An arginine near the end of a helix, reached by both side chains and backbone of the starting nanobody, is the most distinctive residue of this site on YajD, a putative HNH nuclease from Bacillota. All structures and binding outcomes described here are computed predictions, not measurements.

Target: MKIVKAFYKTTRWLKKRERILRRDEYLCQECKRFGKSTTAQTVHHIHPLEDHPEYGYENWNLISLCNPCHGSMHDRTTDELTEIGKRWKERASPPLVENSN

Starting nanobody: QVQLVESGGGLVQAGDSLRLSCAASGLTSRLFEMGWFRQAPGREREFVASITVRSGSTYGTDSVKGRFAISRDNAKNTMYLQMNSLKPEDTAVYYCAADLINSQSAAFDYWGQGTQVTVSS

Modelled complex:
């Protein structure tokens, strides 16, 4: 989709990508959950940009991934989220004002 | 802040079963996922199994598939690891871990003290 391609070329995105990589210590966050240290190669939108462009720059919606883990977030044939992708989406919600109890 | 307390470890013989428990307390309304890791002497800590709190989806490492089953009692905020057909290579300290919804870190950030499981031949 042309809007999605233009998004990734913007200076704003490139700066955000670098901030997320630094936040994540340049490590794949999926590998990190399982106790492995693997260098990240991309920054992934947990809620896809096409579905939620309003989340495109939100820190909570972005994670650094290695290329194998990035490839595992969507089914190659259907382009639907895999179970791994759905688990990340379940974990990530827009921040709300919390009631501390 | 979530506190995690493991129990159920011990010394058993190969082929035996054990059930580990992990009770969560504190700010448990934010729990997203709980898991078990283990660490044998001189080895890196390794993932064993995990379960998501809301959906109950489970993950398990290949070396324990078919032998270990993870479950959770949501009313008690307690996770269990049923370990069947234990082998000497399962000998380790088993740690309970927890991750919160929207946590900044992708890692499990809350850990229990660990419980020793020793499987003799």
């Amino acid at each position: 989709m042309k809007i999605v391609k233009a998004f990734y070329k913007t200076t704003r995105w490139l700066k955000k990508r670098e901030r997320i990589l630094r936040r994540d210590e340049y490590l794949c966050q999926e590998c990190k959950r399982f106790g492995k240290s693997t260098t990240a190669q991309t920054v992934h939108h947990i809620h896809p940009l096409e579905d939620h462009p309003e989340y495109g720059y939100e820190n909570w919606n972005l994670i650094s991934l290695c290329n194998p883990c990035h490839g595992s977030m969507h089914d190659r044939t259907t382009d639907e989220l895999t179970e791994i992708g759905k688990r990340w989406k379940e974990r990530a919600s827009p921040p709300l004002v919390e009631n501390s109890n | 802040q979530v506190q995690l307390v493991e129990s159920g470890g011990g010394l058993v013989q190969a082929g035996d079963s054990l059930r580990l428990s992990c009770a969560a307390s504190g700010l448990t309304s934010r729990l997203f996922e709980m898991g078990w890791f283990r660490q044998a002497p001189g080895r890196e800590r390794e993932f064993v199994a995990s379960i998501t709190v809301r959906s109950g989806s489970t993950y398990g490492t290949d070396s324990v598939k078919g032998r270990f089953a993870i479950s959770r009692d949501n009313a008690k905020n307690t996770m269990y690891l049923q370990m069947n057909s234990l082998k000497p290579e399962d000998t380790a300290v088993y740690y309970c871990a927890a991750d919160l919804i929207n946590s900044q870190s992708a890692a499990f950030d809350y850990w229990g003290q660990g419980t020793q499981v020793t499987v003799s031949s």

Numbering is sequential along each chain and follows no antibody scheme. The arginine is target Arg91, which shares a largely helical, basic surface with Arg33 and Arg87. Replaced residues always belong to the binder. Each trial is compared with the reference, the best design so far, which at first is the starting nanobody.

Trial 1 puts glutamine in place of Ser55 (CDR2), tryptophan in place of Ser103 and aspartate in place of Ala106 (both CDR3); the predicted effect is strongly unfavorable for binding. In the reference, Ser55 hydrogen-bonds to target Glu90, the Ser103 backbone binds target Arg91, and Ala106 rests against target Gln29 and Trp88. The variant has no reliable pose, perhaps because larger side chains crowd these close approaches.

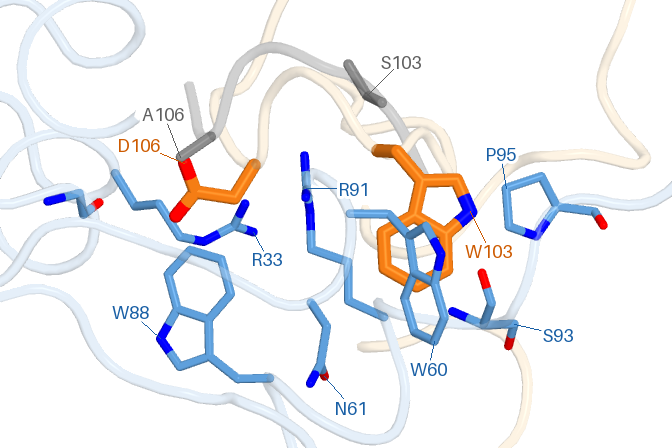
Aspartate in place of Ala106 and tryptophan in place of Ser103, overlaid on the reference pose near target Trp88 and Arg91, with old side chains gray, new ones orange and target residues blue. Dashes in these pictures mark polar contacts in a single prediction; the description keeps to bonds found in a majority of the models.

Trial 2 has glutamine in place of Arg54 (CDR2) and, in CDR3, phenylalanine in place of Leu100, aspartate in place of Ser103 and glutamate in place of Gln104. With these, the binder is predicted to outbind the reference. Position 54 gives up its salt bridge to target Glu90, while positions 100 and 103 keep their contacts. Glu104 lies against target Asn59, Asn102 reaches target Trp60, and the Ser55 backbone bonds to target Glu90. A more negative binder may suit this basic surface. The variant becomes the reference.

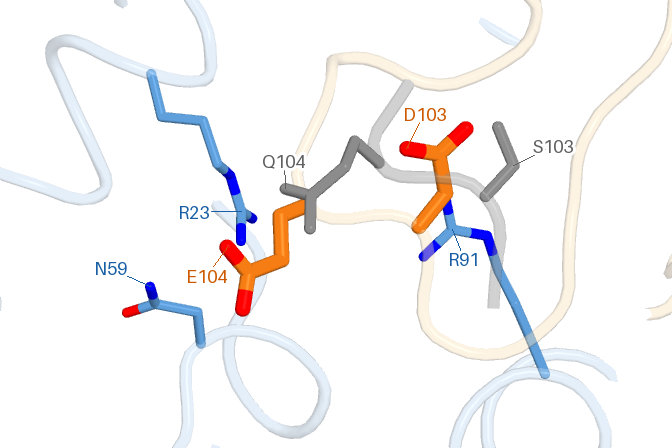
Glutamate in place of Gln104 and aspartate in place of Ser103, with target Arg23, Asn59 and Arg91.

Trial 3 places histidine at Tyr59 (CDR2), aspartate at Phe100, phenylalanine at Asn102 and threonine at Asp103. Put simply, the binder is expected to hold the target far less tightly. Tyr59 leans on target Arg87 in the reference, and Asn102 bonds to the backbone of target Arg91 and Ser93. Phenylalanine cannot make a side-chain hydrogen bond, but without a dependable pose the cause remains open.

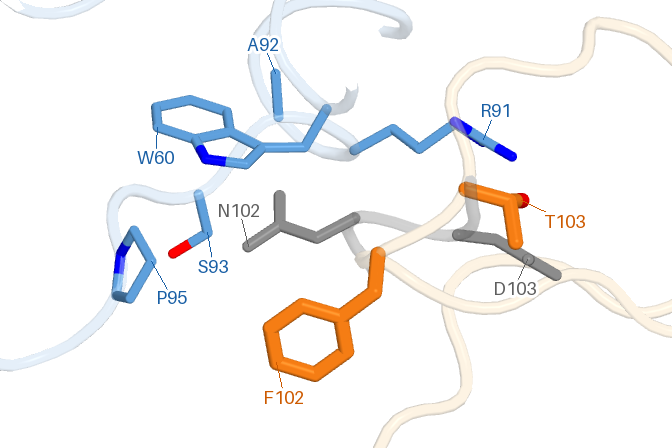
Phenylalanine in place of Asn102 and threonine in place of Asp103, overlaid on the reference pose near target Trp60, Arg91 and Ser93.

Trial 4 uses leucine in place of Phe100, glycine in place of Asn102 and serine in place of Asp103. The modelled interaction is severely undermined. Backbone bonds from positions 102 and 103 to target Arg91 survive, but glycine has no side chain to reach target Trp60 or Ser93. Leu100 makes no lasting contact, and the Ser55 backbone releases target Glu90. These losses may add up.

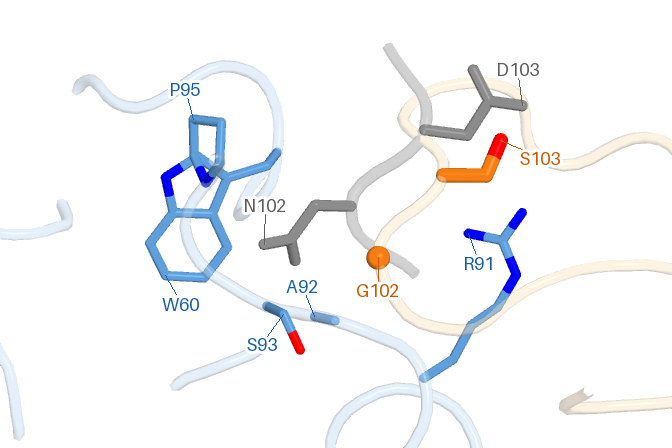
Glycine in place of Asn102 and serine in place of Asp103, with target Trp60, Arg91 and Ser93.

Trial 5 sets proline in place of Asp99 and tryptophan in place of Asp103, both in CDR3. The complex is predicted to weaken greatly, and no trustworthy pose emerges. Proline removes the carboxylate that pairs with target Arg91 and restricts the loop backbone, while tryptophan adds bulk where the loop meets that arginine. Either could be responsible.

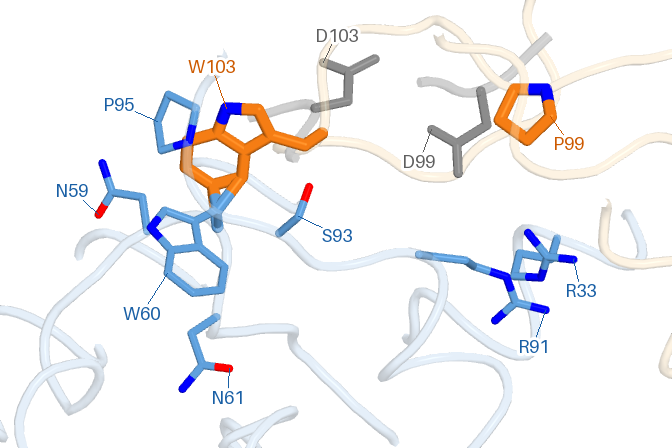
Proline in place of Asp99 and tryptophan in place of Asp103, with target Arg33, Trp60 and Arg91.

Trial 6 tests aspartate in place of Tyr59, valine in place of Asn102, glutamate in place of Asp103 and glutamate in place of Phe108 (CDR3). Against the reference, the computed outcome is strongly negative. The rings that lie against target Arg87 and Arg33 are gone, as is the amide at 102, and the binder's placement is uncertain. Added negative charge apparently cannot stand in for these contacts.

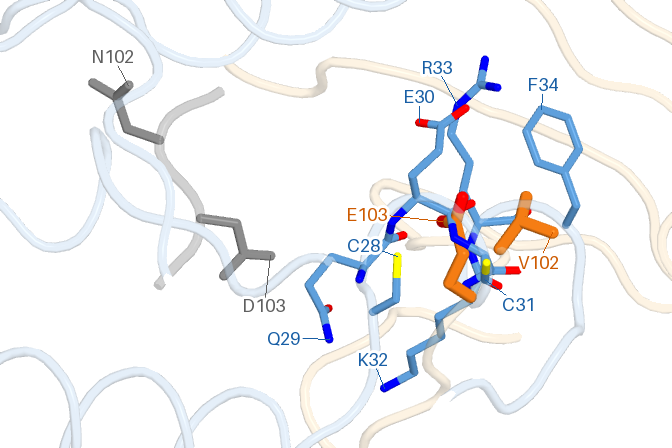
Valine in place of Asn102 and glutamate in place of Asp103, overlaid on the reference pose, with target Gln29, Lys32 and Arg33.

Trial 7 introduces isoleucine in place of Thr52 (CDR2) and proline in place of Phe100; the predicted effect is highly unfavorable. The original residues only graze target Glu90 and Arg91, respectively, so their contacts do not explain why the variant lacks a credible pose. Proline might distort CDR3 next to Asp99.

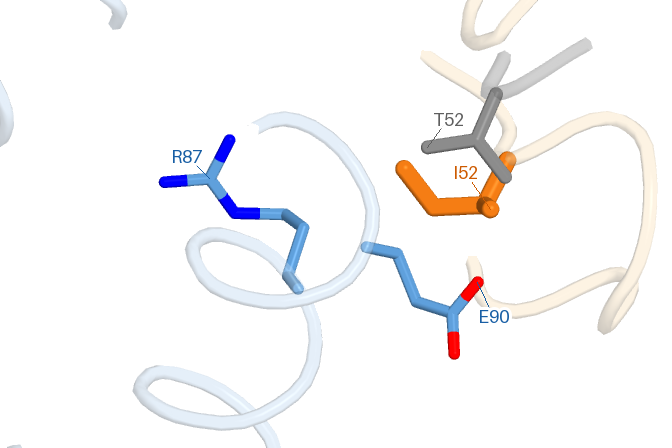
Isoleucine in place of Thr52, with target Arg87 and Glu90.

Trial 8 has serine in place of Glu33 (CDR1), histidine in place of Phe100, lysine in place of Asn102 and tyrosine in place of Phe108. With these, the binder is predicted to fall far short of the reference. Serine cannot maintain the salt bridges of Glu33 to target Arg33 and Arg87, and lysine brings positive charge near target Arg91. Electrostatics is a plausible cause, though the pose is unresolved.

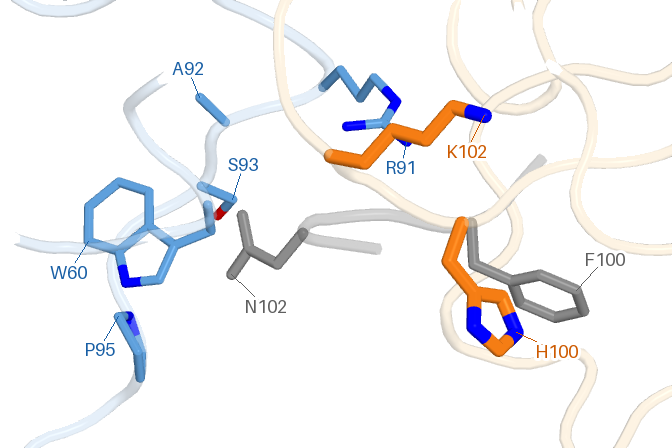
Lysine in place of Asn102 and histidine in place of Phe100, overlaid on the reference pose near target Trp60, Arg91 and Ser93.

Trial 9 puts glutamate in place of Ser50 (CDR2), glutamine in place of Tyr59 and tryptophan in place of Asp103. The binder is expected to grip much less tightly. Ser50 only skims target Arg33, whereas Tyr59 offers target Arg87 an aromatic face that glutamine lacks. As in both earlier variants with Trp103, no firm pose is found, which suggests limited room there without isolating it.

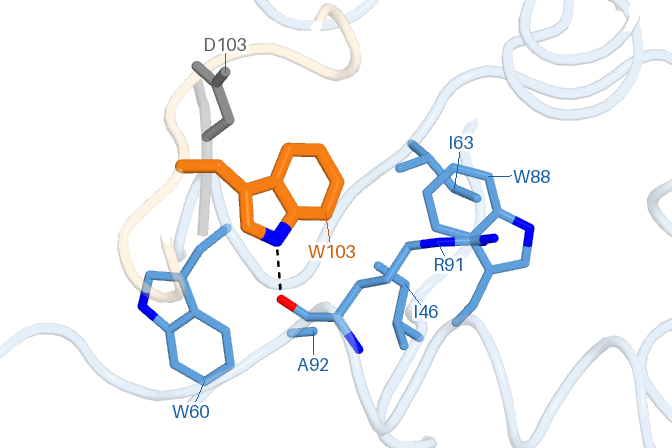
Tryptophan in place of Asp103, with target Trp60, Trp88 and Arg91.

Trial 10 combines leucine in place of Phe100 with glycine in place of Asn102, and the modelled interaction is heavily undermined. Position 100 stays marginal, while Gly102 loses target Trp60 and Ser93 and merely brushes Arg91. This is trial 4 with Asp103 retained, so the serine is not needed for a large predicted loss.

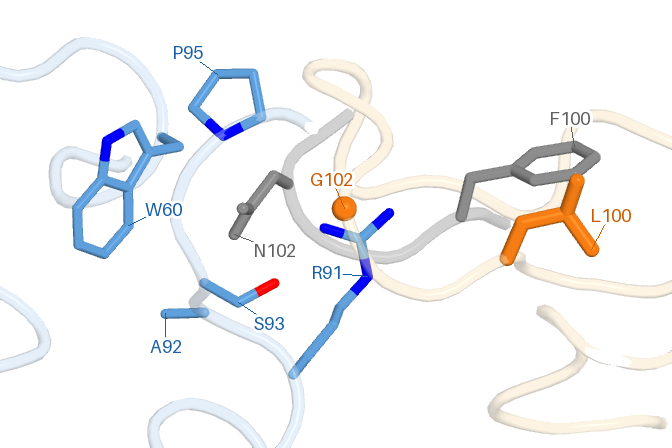
Glycine in place of Asn102 and leucine in place of Phe100, with target Trp60, Arg91 and Ser93.

Trial 11 uses lysine in place of Gln54, asparagine in place of Ser55 and glycine in place of Asn102. The predicted complex weakens. Lys54 finds no stable partner, and Asn55 keeps a side-chain bond to target Glu90 but not the backbone one. Gly102 retains only its backbone bond to target Arg91. A bond gained between the Ala106 backbone and target Arg33 seems not to compensate.

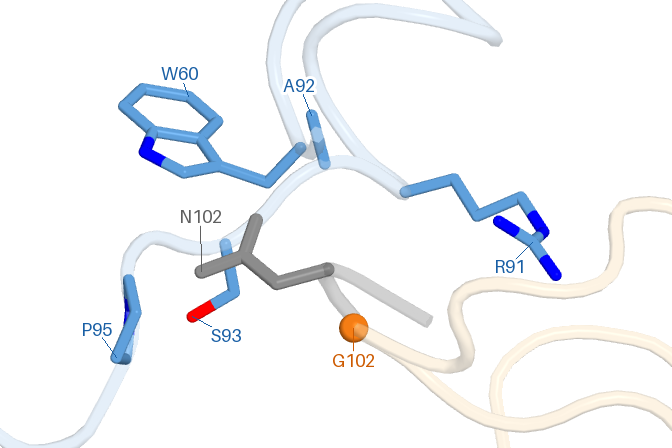
Glycine in place of Asn102, with target Trp60, Arg91 and Ser93.

Trial 12 tests serine in place of Asp103 and asparagine in place of Ser105 (CDR3); the computed outcome is positive for binding. Position 103 keeps its backbone bond to target Arg91, and position 105, previously in slight contact, now makes one too. Because these bonds use the main chain, the benefit may lie in loop shape. Both replacements are carried forward.

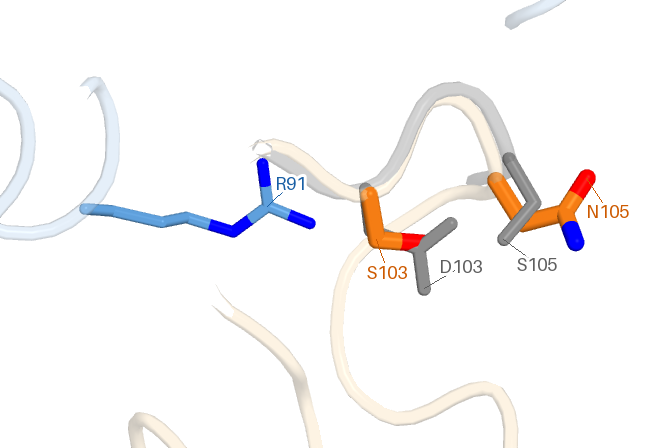
Serine in place of Asp103 and asparagine in place of Ser105, with target Arg91.

Trial 13 has histidine in place of Phe32 (CDR1) and glutamate in place of Asp99; the predicted effect is very unfavorable. In the reference, Phe32 nestles against target Arg87, Glu90 and Arg91, and Asp99 pairs with both arginines. The variant cannot be placed reliably even though it keeps a ring and a charge, suggesting that ring polarity or carboxylate reach matters.

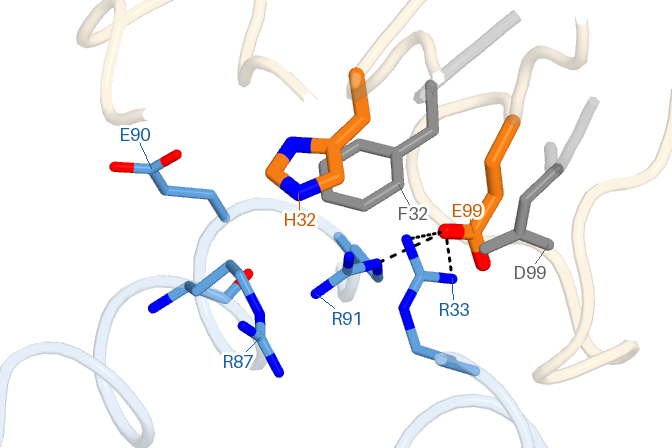
Histidine in place of Phe32 and glutamate in place of Asp99, with target Arg87, Glu90 and Arg91.

Trial 14 sets glycine in place of Asn102, isoleucine in place of Ala107 and tryptophan in place of Phe108, all in CDR3. With these, the binder is predicted to surpass the reference. Positions 107 and 108 previously made only glancing contact. Ile107 now fits against target Gln29, Lys32, Arg33 and Trp88, with backbone bonds to the first two. Trp108 lies along target Arg33 and bonds to the backbone of Lys32 and Arg33, presumably through its indole NH.

Elsewhere, binder Arg30 gains target Pro94 and Leu96, and Ser103 switches to a side-chain bond with target Arg91. Ser55 loses its bond to target Glu90, Ile101 loosens, and Gly102 again gives up target Trp60 and Ser93. Since earlier Gly102 variants lost ground, the gains at 107 and 108 may outweigh a cost at 102. This variant becomes the reference.

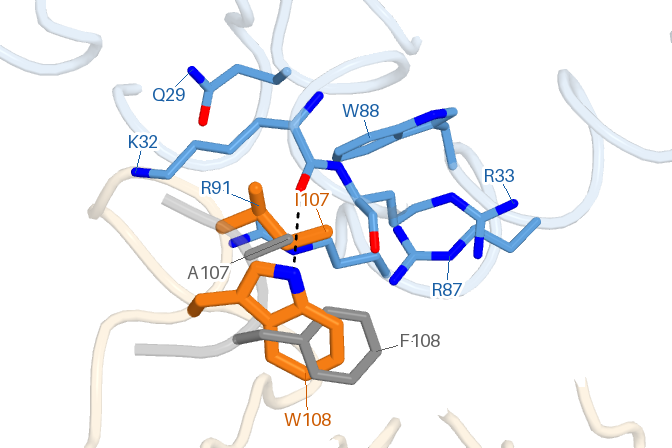
Isoleucine in place of Ala107 and tryptophan in place of Phe108, with target Gln29, Lys32, Arg33 and Trp88.

Trial 15 puts leucine in place of Phe100, serine in place of Asn105, and glycine in place of both Ala106 and Ile107. The binder is expected to stick less tightly. The glycines form backbone bonds to target Gln29, Arg33 and Arg91, but the isoleucine's packing disappears. Asp99 trades target Arg87 for Arg33, and binder Arg30 releases target Pro94. Backbone bonds seem a poor substitute for nonpolar bulk here.

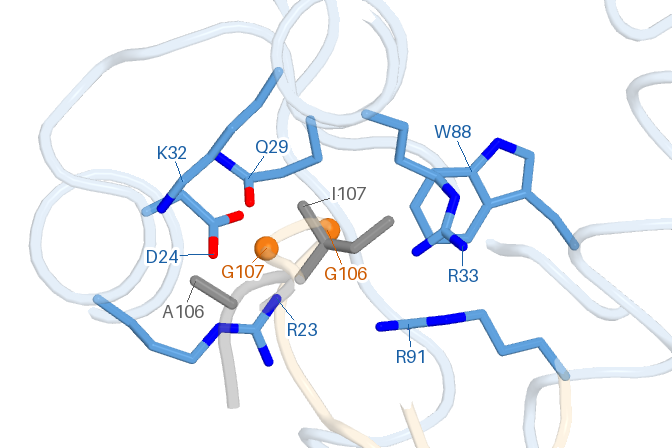
Glycine in place of Ala106 and Ile107, with target Gln29, Lys32, Arg33 and Trp88.

Trial 16 uses glutamine in place of Leu27 (CDR1) and isoleucine in place of Asn105, and the modelled interaction is undermined. Position 27 loses only a faint contact with target Glu98, and Ile105 preserves the backbone bond to target Arg91. The contacts do not account for the decline.

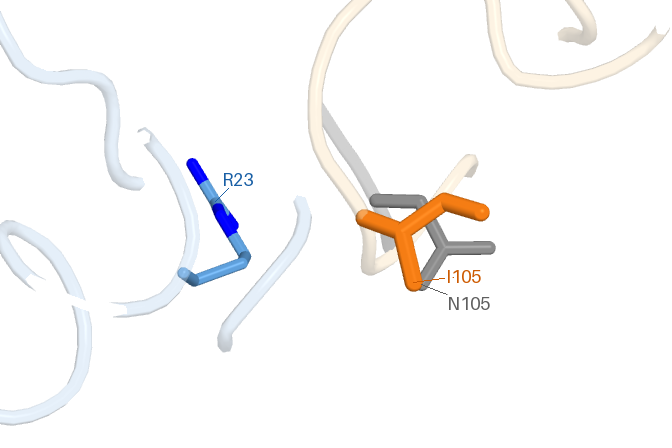
Isoleucine in place of Asn105, with target Arg23.

Trial 17 introduces aspartate in place of Glu33, tryptophan in place of both Asp99 and Ile101, and aspartate in place of Ile107. The complex is predicted to weaken sharply, with no convincing pose. Trp99 cannot form salt bridges to target Arg87 and Arg91, and Asp107 brings charge where isoleucine meets target Trp88. Either could contribute, as could the shorter acid at 33 or the bulk at 101.

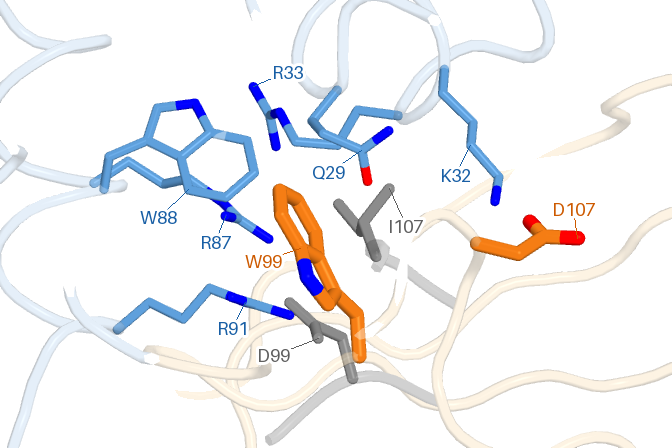
Aspartate in place of Ile107 and tryptophan in place of Asp99, overlaid on the reference pose near target Arg87, Trp88 and Arg91.

Trial 18 tests asparagine in place of Ser29 (CDR1), aspartate in place of Glu33, valine in place of Ile101 and methionine in place of Ile107; the computed outcome is strongly negative. Asp33 keeps its salt bridges, and positions 29 and 101 remain peripheral. Met107 no longer packs against target Gln29, and binder Arg30 loses its bond to target Pro94. These modest changes do not fully explain so large a drop.

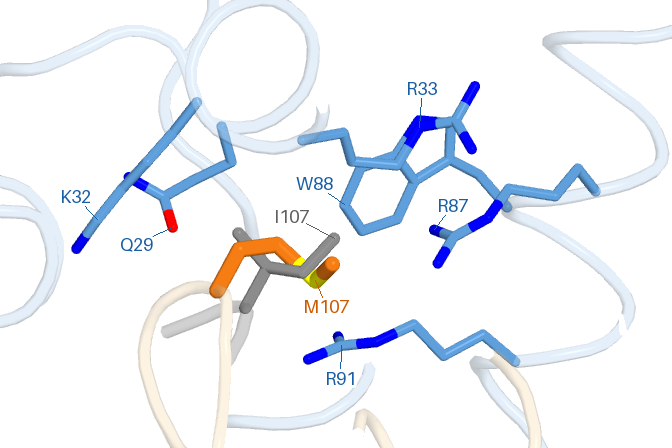
Methionine in place of Ile107, with target Gln29, Lys32, Arg33 and Trp88.

The best design is that of trial 14, which has a confidently modelled interface and is predicted to bind far better than the start. It differs by Gln54, Phe100, Gly102, Glu104, Asn105, Ile107 and Trp108.

Final nanobody: QVQLVESGGGLVQAGDSLRLSCAASGLTSRLFEMGWFRQAPGREREFVASITVQSGSTYGTDSVKGRFAISRDNAKNTMYLQMNSLKPEDTAVYYCAADFIGSENAIWDYWGQGTQVTVSS

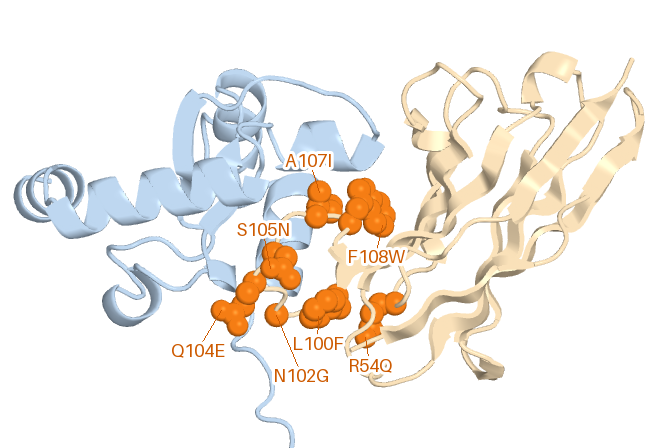
The final complex, with the target pale blue, the binder pale orange and side chains that differ from the start as orange spheres.

The predictions favor a binder that meets target Arg33, Arg87 and Arg91 with glutamate at 33 and aspartate at 99, supported by phenylalanine at 32. CDR3 should present its backbone to target Arg91 at 102 and 105, with a small polar residue at 103 and Glu104 reaching target Arg23, Asn59 and Trp60. Branched nonpolar bulk at 107 suits the patch around target Trp88, and tryptophan at 108 offers both packing and hydrogen bonding at target Arg33. Binder Phe47 and Tyr59 cover target Phe34, while binder Arg30 holds the loop at target Pro94 and Leu96.

The predictions disfavor tryptophan at 103, proline at 99 or 100, loss of the ring at 59, and changes to the acids at 33 and 99 or to Ile107. Glycine at 102 is favored only in the design that also gains Ile107 and Trp108. Every trial combines replacements, so these preferences are inferences from groups of changes.